The target is the Rho GDP-dissociation inhibitor from Debaryomycetaceae.

Target sequence: MSKSREELIAQYQTENFELYSLEIKVEGFDEGLRFSQDMENMPQELHFSIPEYSTYTVTIQYRVKNAPIKKLNYYEVVKKGGIPLKTRKQFVSEEAQPTEEFQTVTFPPDKIPGGMLLRGTYPATSTFYEDGKEIITCPFSLAIVKKGVTPSIKA

Starting minibinder sequence: SINWAELSEEEKREVTAEAREVVRVARRSAEGRRRLRRMARRVAEAARTSTLAETIGVLLDNLFEIKVMLEHSQ

Backbone model:
Amino acid sequence: MSKSREELIAQYQTENFELYSLEIKVEGFDEGLRFSQDMENMPQELHFSIPEYSTYTVTIQYRVKNAPIKKLNYYEVVKKGGIPLKTRKQFVSEEAQPTEEFQTVTFPPDKIPGGMLLRGTYPATSTFYEDGKEIITCPFSLAIVKKGVTPSIKA
Amino acid sequence: SINWAELSEEEKREVTAEAREVVRVARRSAEGRRRLRRMARRVAEAARTSTLAETIGVLLDNLFEIKVMLEHSQ
């Protein structure tokens, strides 16, 4: 059954941590692929399509609600049949303080792999950790598509 | 996933060229050579016990894994 908007937004936060938005900016394309809690049509599942061999950046907006989070880290995994075809670990903060305002962080550029062997649609997760302990896991899917296809985010 | 039987002739040529390049690059390291030998054994077993289509699937799956390994080492 489909989830309500409130249930979907709840997937991106805990009592102490909130991911408000995530945007993927693909080099060479002006329009970013942005998910945010205030988007008009909240998707049941996040799906990103990104051309093979692209360089991209990720910008997140998050906040800590109540207590500091030590060693806040981000981990991304894209898998095919249990095999991680792309992983990314990204340090976010040594100690993230509680705030009322969202904090914006842009990760260094990274690359999407490619070739006919790697094109396809894959399950993926973005997970935030506090000192190595999981805070929240956010699922999505990634399609690695041919060069020349416009990047997209779909509901 | 790649299904060989559903590929166009152009797509078959594309994946074949990619497979040759994966093999060529993988031979440059000890780990790559080890993985190529393992792939060869798996493909040979599939050829004895399975259809041609299934055997090609085993080949493409192992090439996928090797390509992933090459991407991680660069």

All structures and binding outcomes here are computational predictions, and none has been measured.

## Round 1: position 64

What happens with F to W at position 64, where the binder's third helix rests against target K80, I83, L85 and L118?

The variant is predicted to bind better than the starting design and becomes the reference, the design on which further edits are made and judged. W64 keeps those contacts and also reaches target Y122, forming a hydrogen bond. Its larger ring and NH group, which phenylalanine lacks, probably suit this mostly nonpolar patch. Elsewhere, binder D61 gains a salt bridge to target K80, and binder H72 a hydrogen bond to the backbone of target L85.

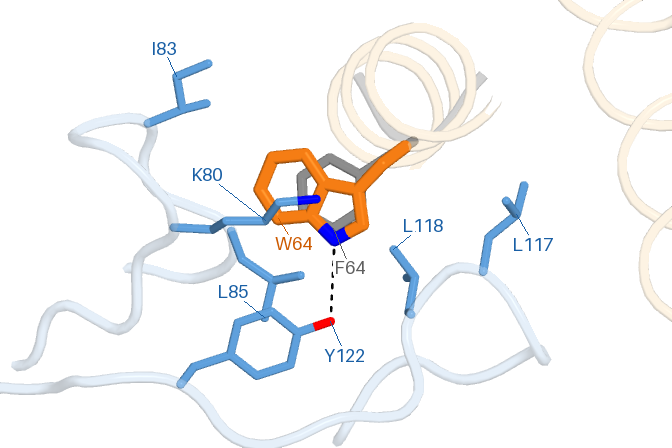
F to W at position 64, with the old side chain gray, the new one orange, and target K80, I83, L85, L117, L118 and Y122 blue. In every panel, a dashed line is a polar contact in that particular model; the text follows the consensus of the predictions, so the two can differ.

## Round 2: positions 69 and 71

Binder M69 has no stable target contact, while E71 lies against target P113. What comes of M to W at position 69 with E to L at position 71?

The predicted effect is positive, and both edits enter the reference. W69 also lacks a stable contact, and L71 only brushes target P113 and L118. Removing a charge beside nonpolar residues may help, but the contacts do not explain the gain or single out either edit.

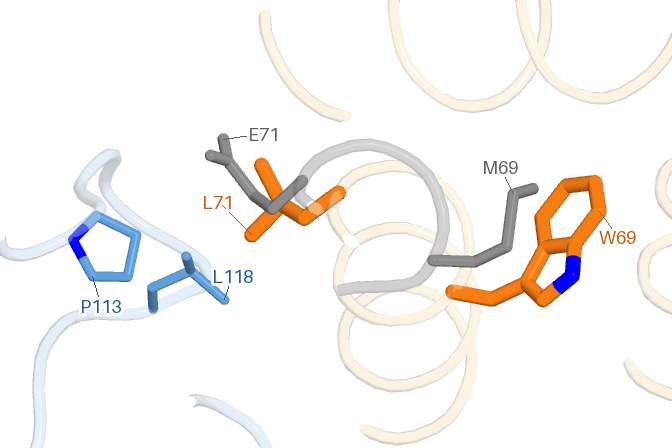
E to L at position 71 and M to W at position 69, with target P113 and L118.

## Round 3: positions 1 and 72

How does the binder fare with S to W at position 1 and H to I at position 72, given that S1 grazes target K80 and H72 hydrogen-bonds to the backbone of target L85?

It scores below the reference, so neither edit is kept. W1 lies against target K80 and Y122, but I72 has no lasting contact, and binder W64 loses touch with target L85. The losses at L85 may outweigh whatever the new ring adds.

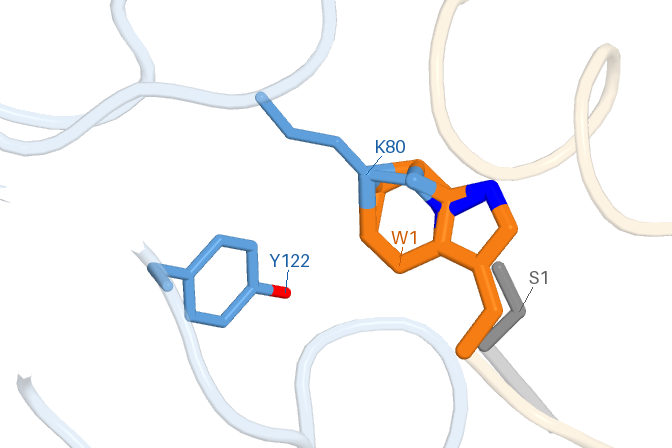
S to W at position 1, with target K80 and Y122.

## Round 4: positions 15 and 63

Binder V15 touches target M116 and L117, and binder L63 also meets L117. What follows from V to G at position 15 and L to A at position 63?

Predicted binding is about the same, and the reference stays. Both smaller residues only skim their former partners, and binder I2 loses target L117. New contacts may compensate: binder L60 settles against L117, and binder E10 forms a salt bridge with target K146.

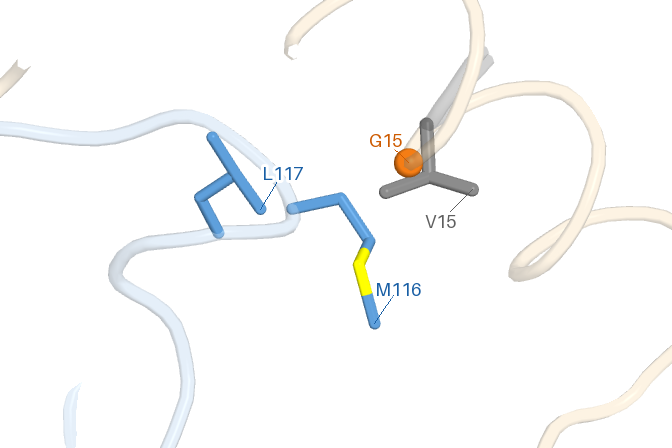
V to G at position 15, with target M116 and L117.

## Round 5: positions 1 and 68

What if S to W at position 1, beside target K80, comes with V to Q at position 68, where valine sits against target L85?

The pair is predicted to impair binding greatly and is dropped. W1 again meets target K80 and Y122, while Q68 trades target L85 for contact with I83 and a hydrogen bond to the P84 backbone. The fall is steeper than in round 3, which shares W1, suggesting that polar glutamine is a poor substitute for valine here, though that edit is not tested alone.

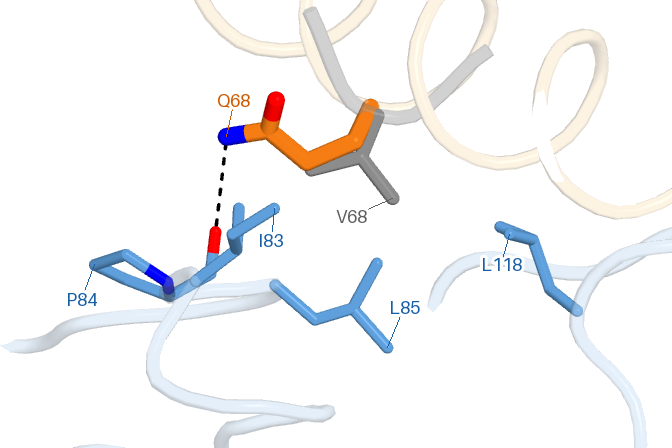
V to Q at position 68, with target I83, P84, L85 and L118.

## Round 6: positions 18 and 71

Binder E18 touches target G115 and L117 and hydrogen-bonds to the backbone of M116 and L117, while binder L71 brushes target P113 and L118. What do E to L at position 18 and L to I at position 71 do?

The variant is predicted to bind far worse, and the reference stands. It cannot be placed reliably on the target, so its contacts are unknown. A plausible cause is that leucine's side chain cannot accept hydrogen bonds, although I71 may contribute.

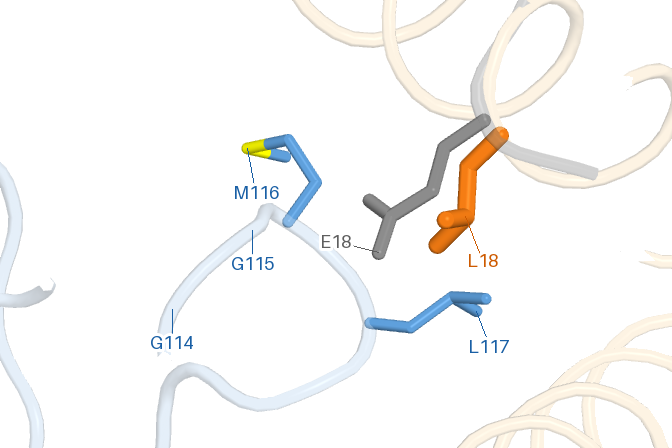
E to L at position 18, overlaid on the reference's pose, with target G114, G115, M116 and L117.

## Round 7: position 18

What about E to R at position 18 alone, replacing the glutamate that bonds to the backbone of target M116 and L117?

This edit scores far below the reference and is discarded. R18 touches target L117 but makes none of those hydrogen bonds, and binder V15 loses L117. Backbone NH groups favor an acceptor such as a carboxylate, so a positively charged donor is probably a poor match.

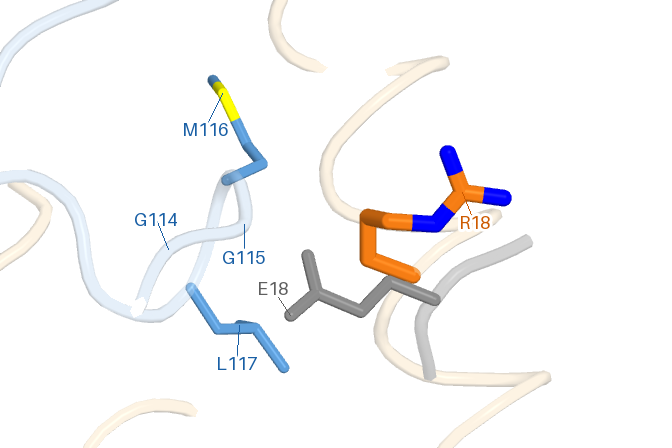
E to R at position 18, with target G114, G115, M116 and L117.

## Round 8: position 60

Binder L60 makes only glancing contact with target L117. What is the effect of L to Q at position 60?

The variant scores about level with the reference and is not adopted. Q60 has no stable contact, binder L7 loses target M116, and binder V15 loses target L117. Position 60 seems peripheral enough to accept a polar residue, though the contacts leave unclear why the other losses cost so little.

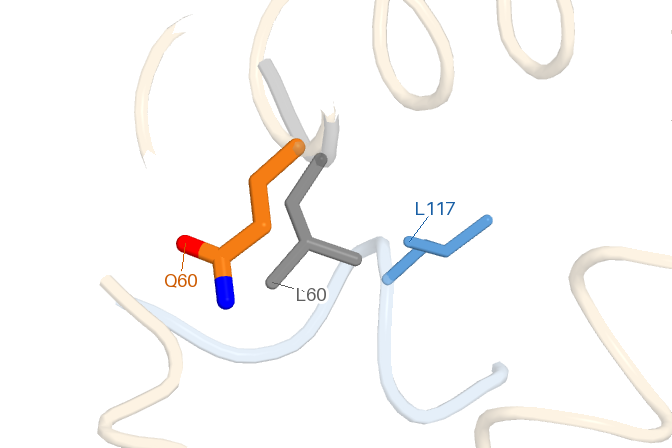
L to Q at position 60, with target L117.

## Round 9: positions 5 and 15

How do A to E at position 5 and V to L at position 15 fare, when A5 has no lasting target contact and V15 touches target M116 and L117?

Together they outperform the reference in silico, and both are carried forward. E5 makes no stable contact, and L15 has the same partners as valine. Leucine may fit them more snugly, but glycine was tolerated here in round 4, and the contacts do not reveal which edit matters.

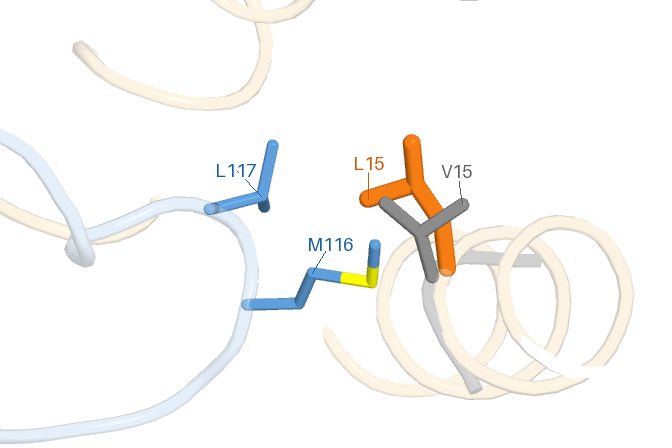
V to L at position 15, with target M116 and L117.

## Round 10: positions 11 and 64

Binder E11 rests on target M116, and binder W64 spans target K80, I83, L85, L118 and Y122. What results from E to T at position 11 with W to L at position 64?

The predicted effect is strongly negative, so the reference is unchanged. T11 hardly reaches target M116, which binder L7 also loses. L64 touches target K80, L117 and L118 but gives up I83, L85 and Y122, hydrogen bond included. Leucine is probably too small for this patch, though the thinner cover on M116 may also count.

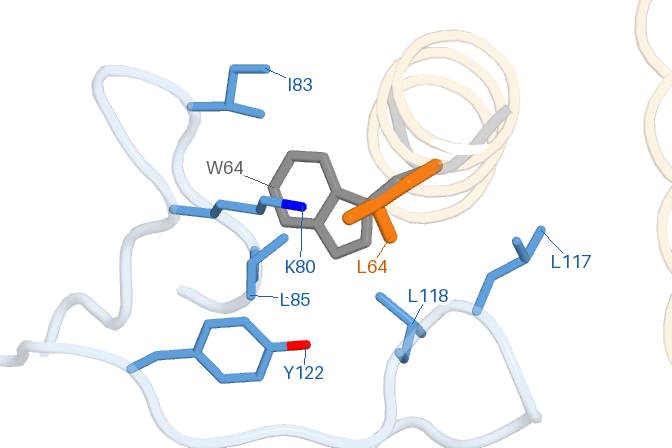
W to L at position 64, with target K80, I83, L85, L117, L118 and Y122.

## Round 11: positions 7 and 60

What happens with L to E at position 7, a loop residue lying against target M116, and L to A at position 60, which grazes target L117?

The design is predicted to bind worse and is set aside. E7 only skims target M116, while A60 still grazes L117. Binder K67 loses its hydrogen bond to the backbone of target G114 and its contact with L117. Since position 60 tolerated glutamine, losing leucine's nonpolar contact with M116 is the likelier cause.

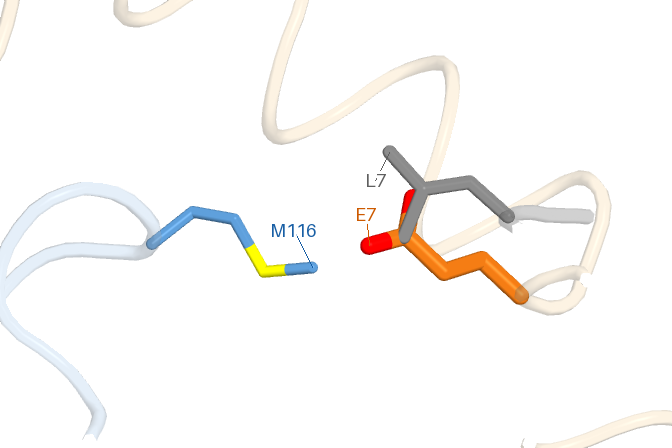
L to E at position 7, with target M116.

## Round 12: positions 14 and 18

Binder E14 touches target M116 and forms a salt bridge with R119, while binder E18 bonds to the backbone of target M116 and L117. What comes of E to W at position 14 and E to T at position 18?

The variant badly underperforms in silico, and neither edit is retained. No dependable bound arrangement emerges. Tryptophan cannot form the salt bridge, and threonine is probably too short for the backbone bonds, but their effects cannot be separated.

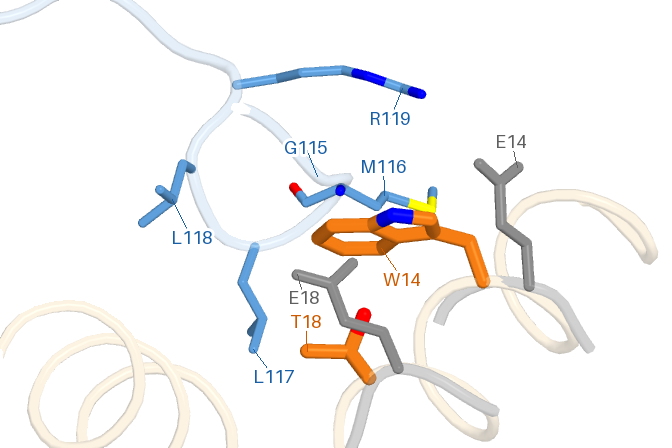
E to W at position 14 and E to T at position 18, overlaid on the reference's pose, with target G115 through R119.

## Round 13: positions 7 and 71

With binder L7 against target M116 and binder L71 now against target P113, what do L to A at position 7 and L to F at position 71 bring?

They are predicted to impair binding and are left out. F71 spreads over target K111, I112 and P113, while A7 has no lasting contact. As in round 11, uncovering M116 may be the cost, though the bulkier F71 could itself be unfavorable.

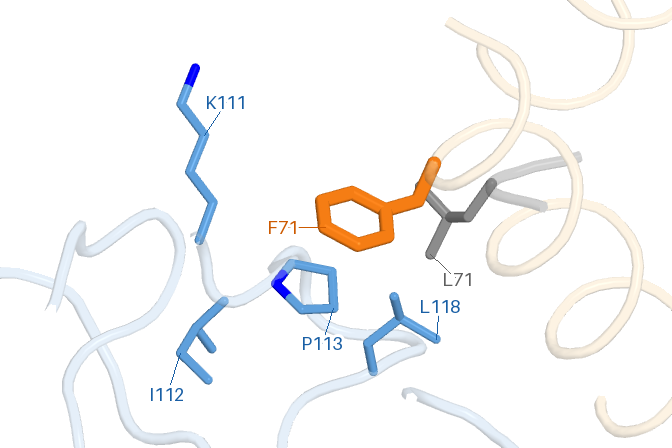
L to F at position 71, with target K111, I112, P113 and L118.

## Round 14: positions 11 and 64

What follows from E to L at position 11, which touches target M116, and W to H at position 64, which covers the target patch around I83, L85 and Y122?

This design scores far below the reference and is not kept. Its position on the target is too uncertain to read contacts from. Histidine is smaller and more polar than tryptophan and probably covers the patch poorly, but, as in round 10, position 11 changes too.

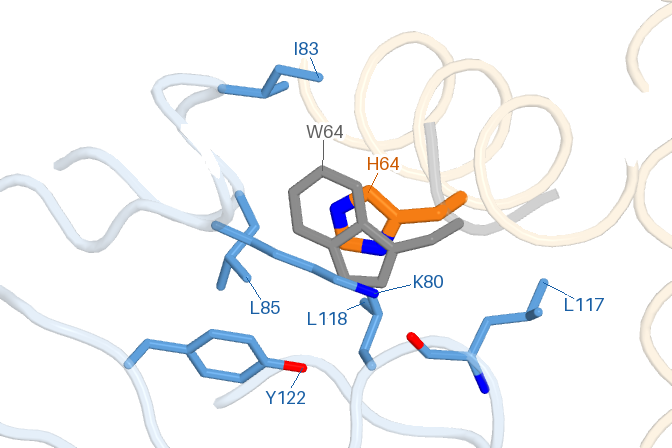
W to H at position 64, with target K80, I83, L85, L117, L118 and Y122.

## Round 15: positions 18 and 22

Binder E18 bonds to the backbone of target M116 and L117, and binder V22 just reaches L117. How do E to N at position 18 and V to I at position 22 turn out?

Binding is predicted to be much worse, and the reference holds. I22 makes fuller contact with target L117, but N18 keeps only the bond to M116, and binder K67 loses target G114 and L117. The shorter, neutral asparagine seems unable to stand in for glutamate.

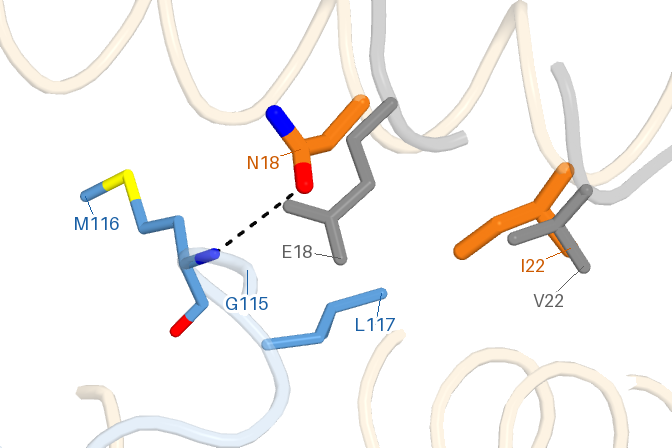
E to N at position 18 and V to I at position 22, with target G115, M116 and L117.

## Round 16: positions 18 and 72

What about E to V at position 18 and H to V at position 72, where the old residues hydrogen-bond to the target backbone, E18 at M116 and L117 and H72 at L85?

The predicted effect is large and negative, and both edits are dropped. V18 touches only target L117, and V72 brushes target P84 and L85. Binder D61 loses its salt bridge to target K80, and binder K67 loses target G114 and L117. Valine's side chain cannot hydrogen-bond, which probably loosens both sites.

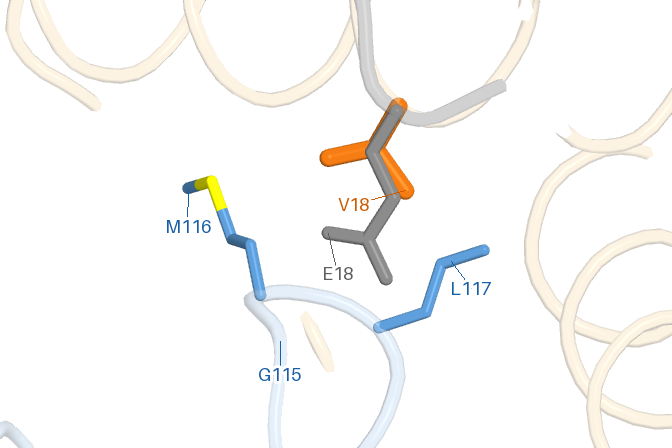
E to V at position 18, with target G115, M116 and L117.

## The resulting design

Which design is best overall?

It is the reference from round 9, which is predicted to bind far better than the start. It carries A to E at position 5, V to L at position 15, F to W at position 64, M to W at position 69 and E to L at position 71.

Final sequence: SINWEELSEEEKRELTAEAREVVRVARRSAEGRRRLRRMARRVAEAARTSTLAETIGVLLDNLWEIKVWLLHSQ

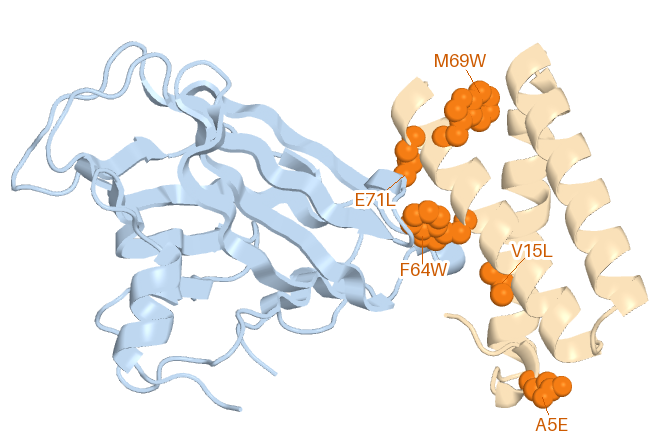
The whole final complex, with the target pale blue, the binder pale orange and the side chains that differ from the start as orange spheres.

What does this target want from a binder?

The predictions favor nonpolar cover over the target's M116 to L118 and I83 to L85 stretches, anchored by well-placed hydrogen bonds. The clearest preferences are glutamate at binder position 18, bonding to the backbone of target M116 and L117, and tryptophan at position 64, bridging both stretches and bonding to target Y122.

On the less certain evidence of paired edits, they favor leucine at binder positions 7, 15 and 71, valine at 68, and keeping E11, E14 and H72. Binder D61 and K67 add modelled polar contacts but are never edited, while positions 60 and 63 appear more forgiving.

The predictions argue against replacing binder E18, shrinking W64, making L7 small or charged, or making V68 polar. Extra aromatic contact at positions 1 and 71 brings no predicted gain when it comes with losses in the existing interface.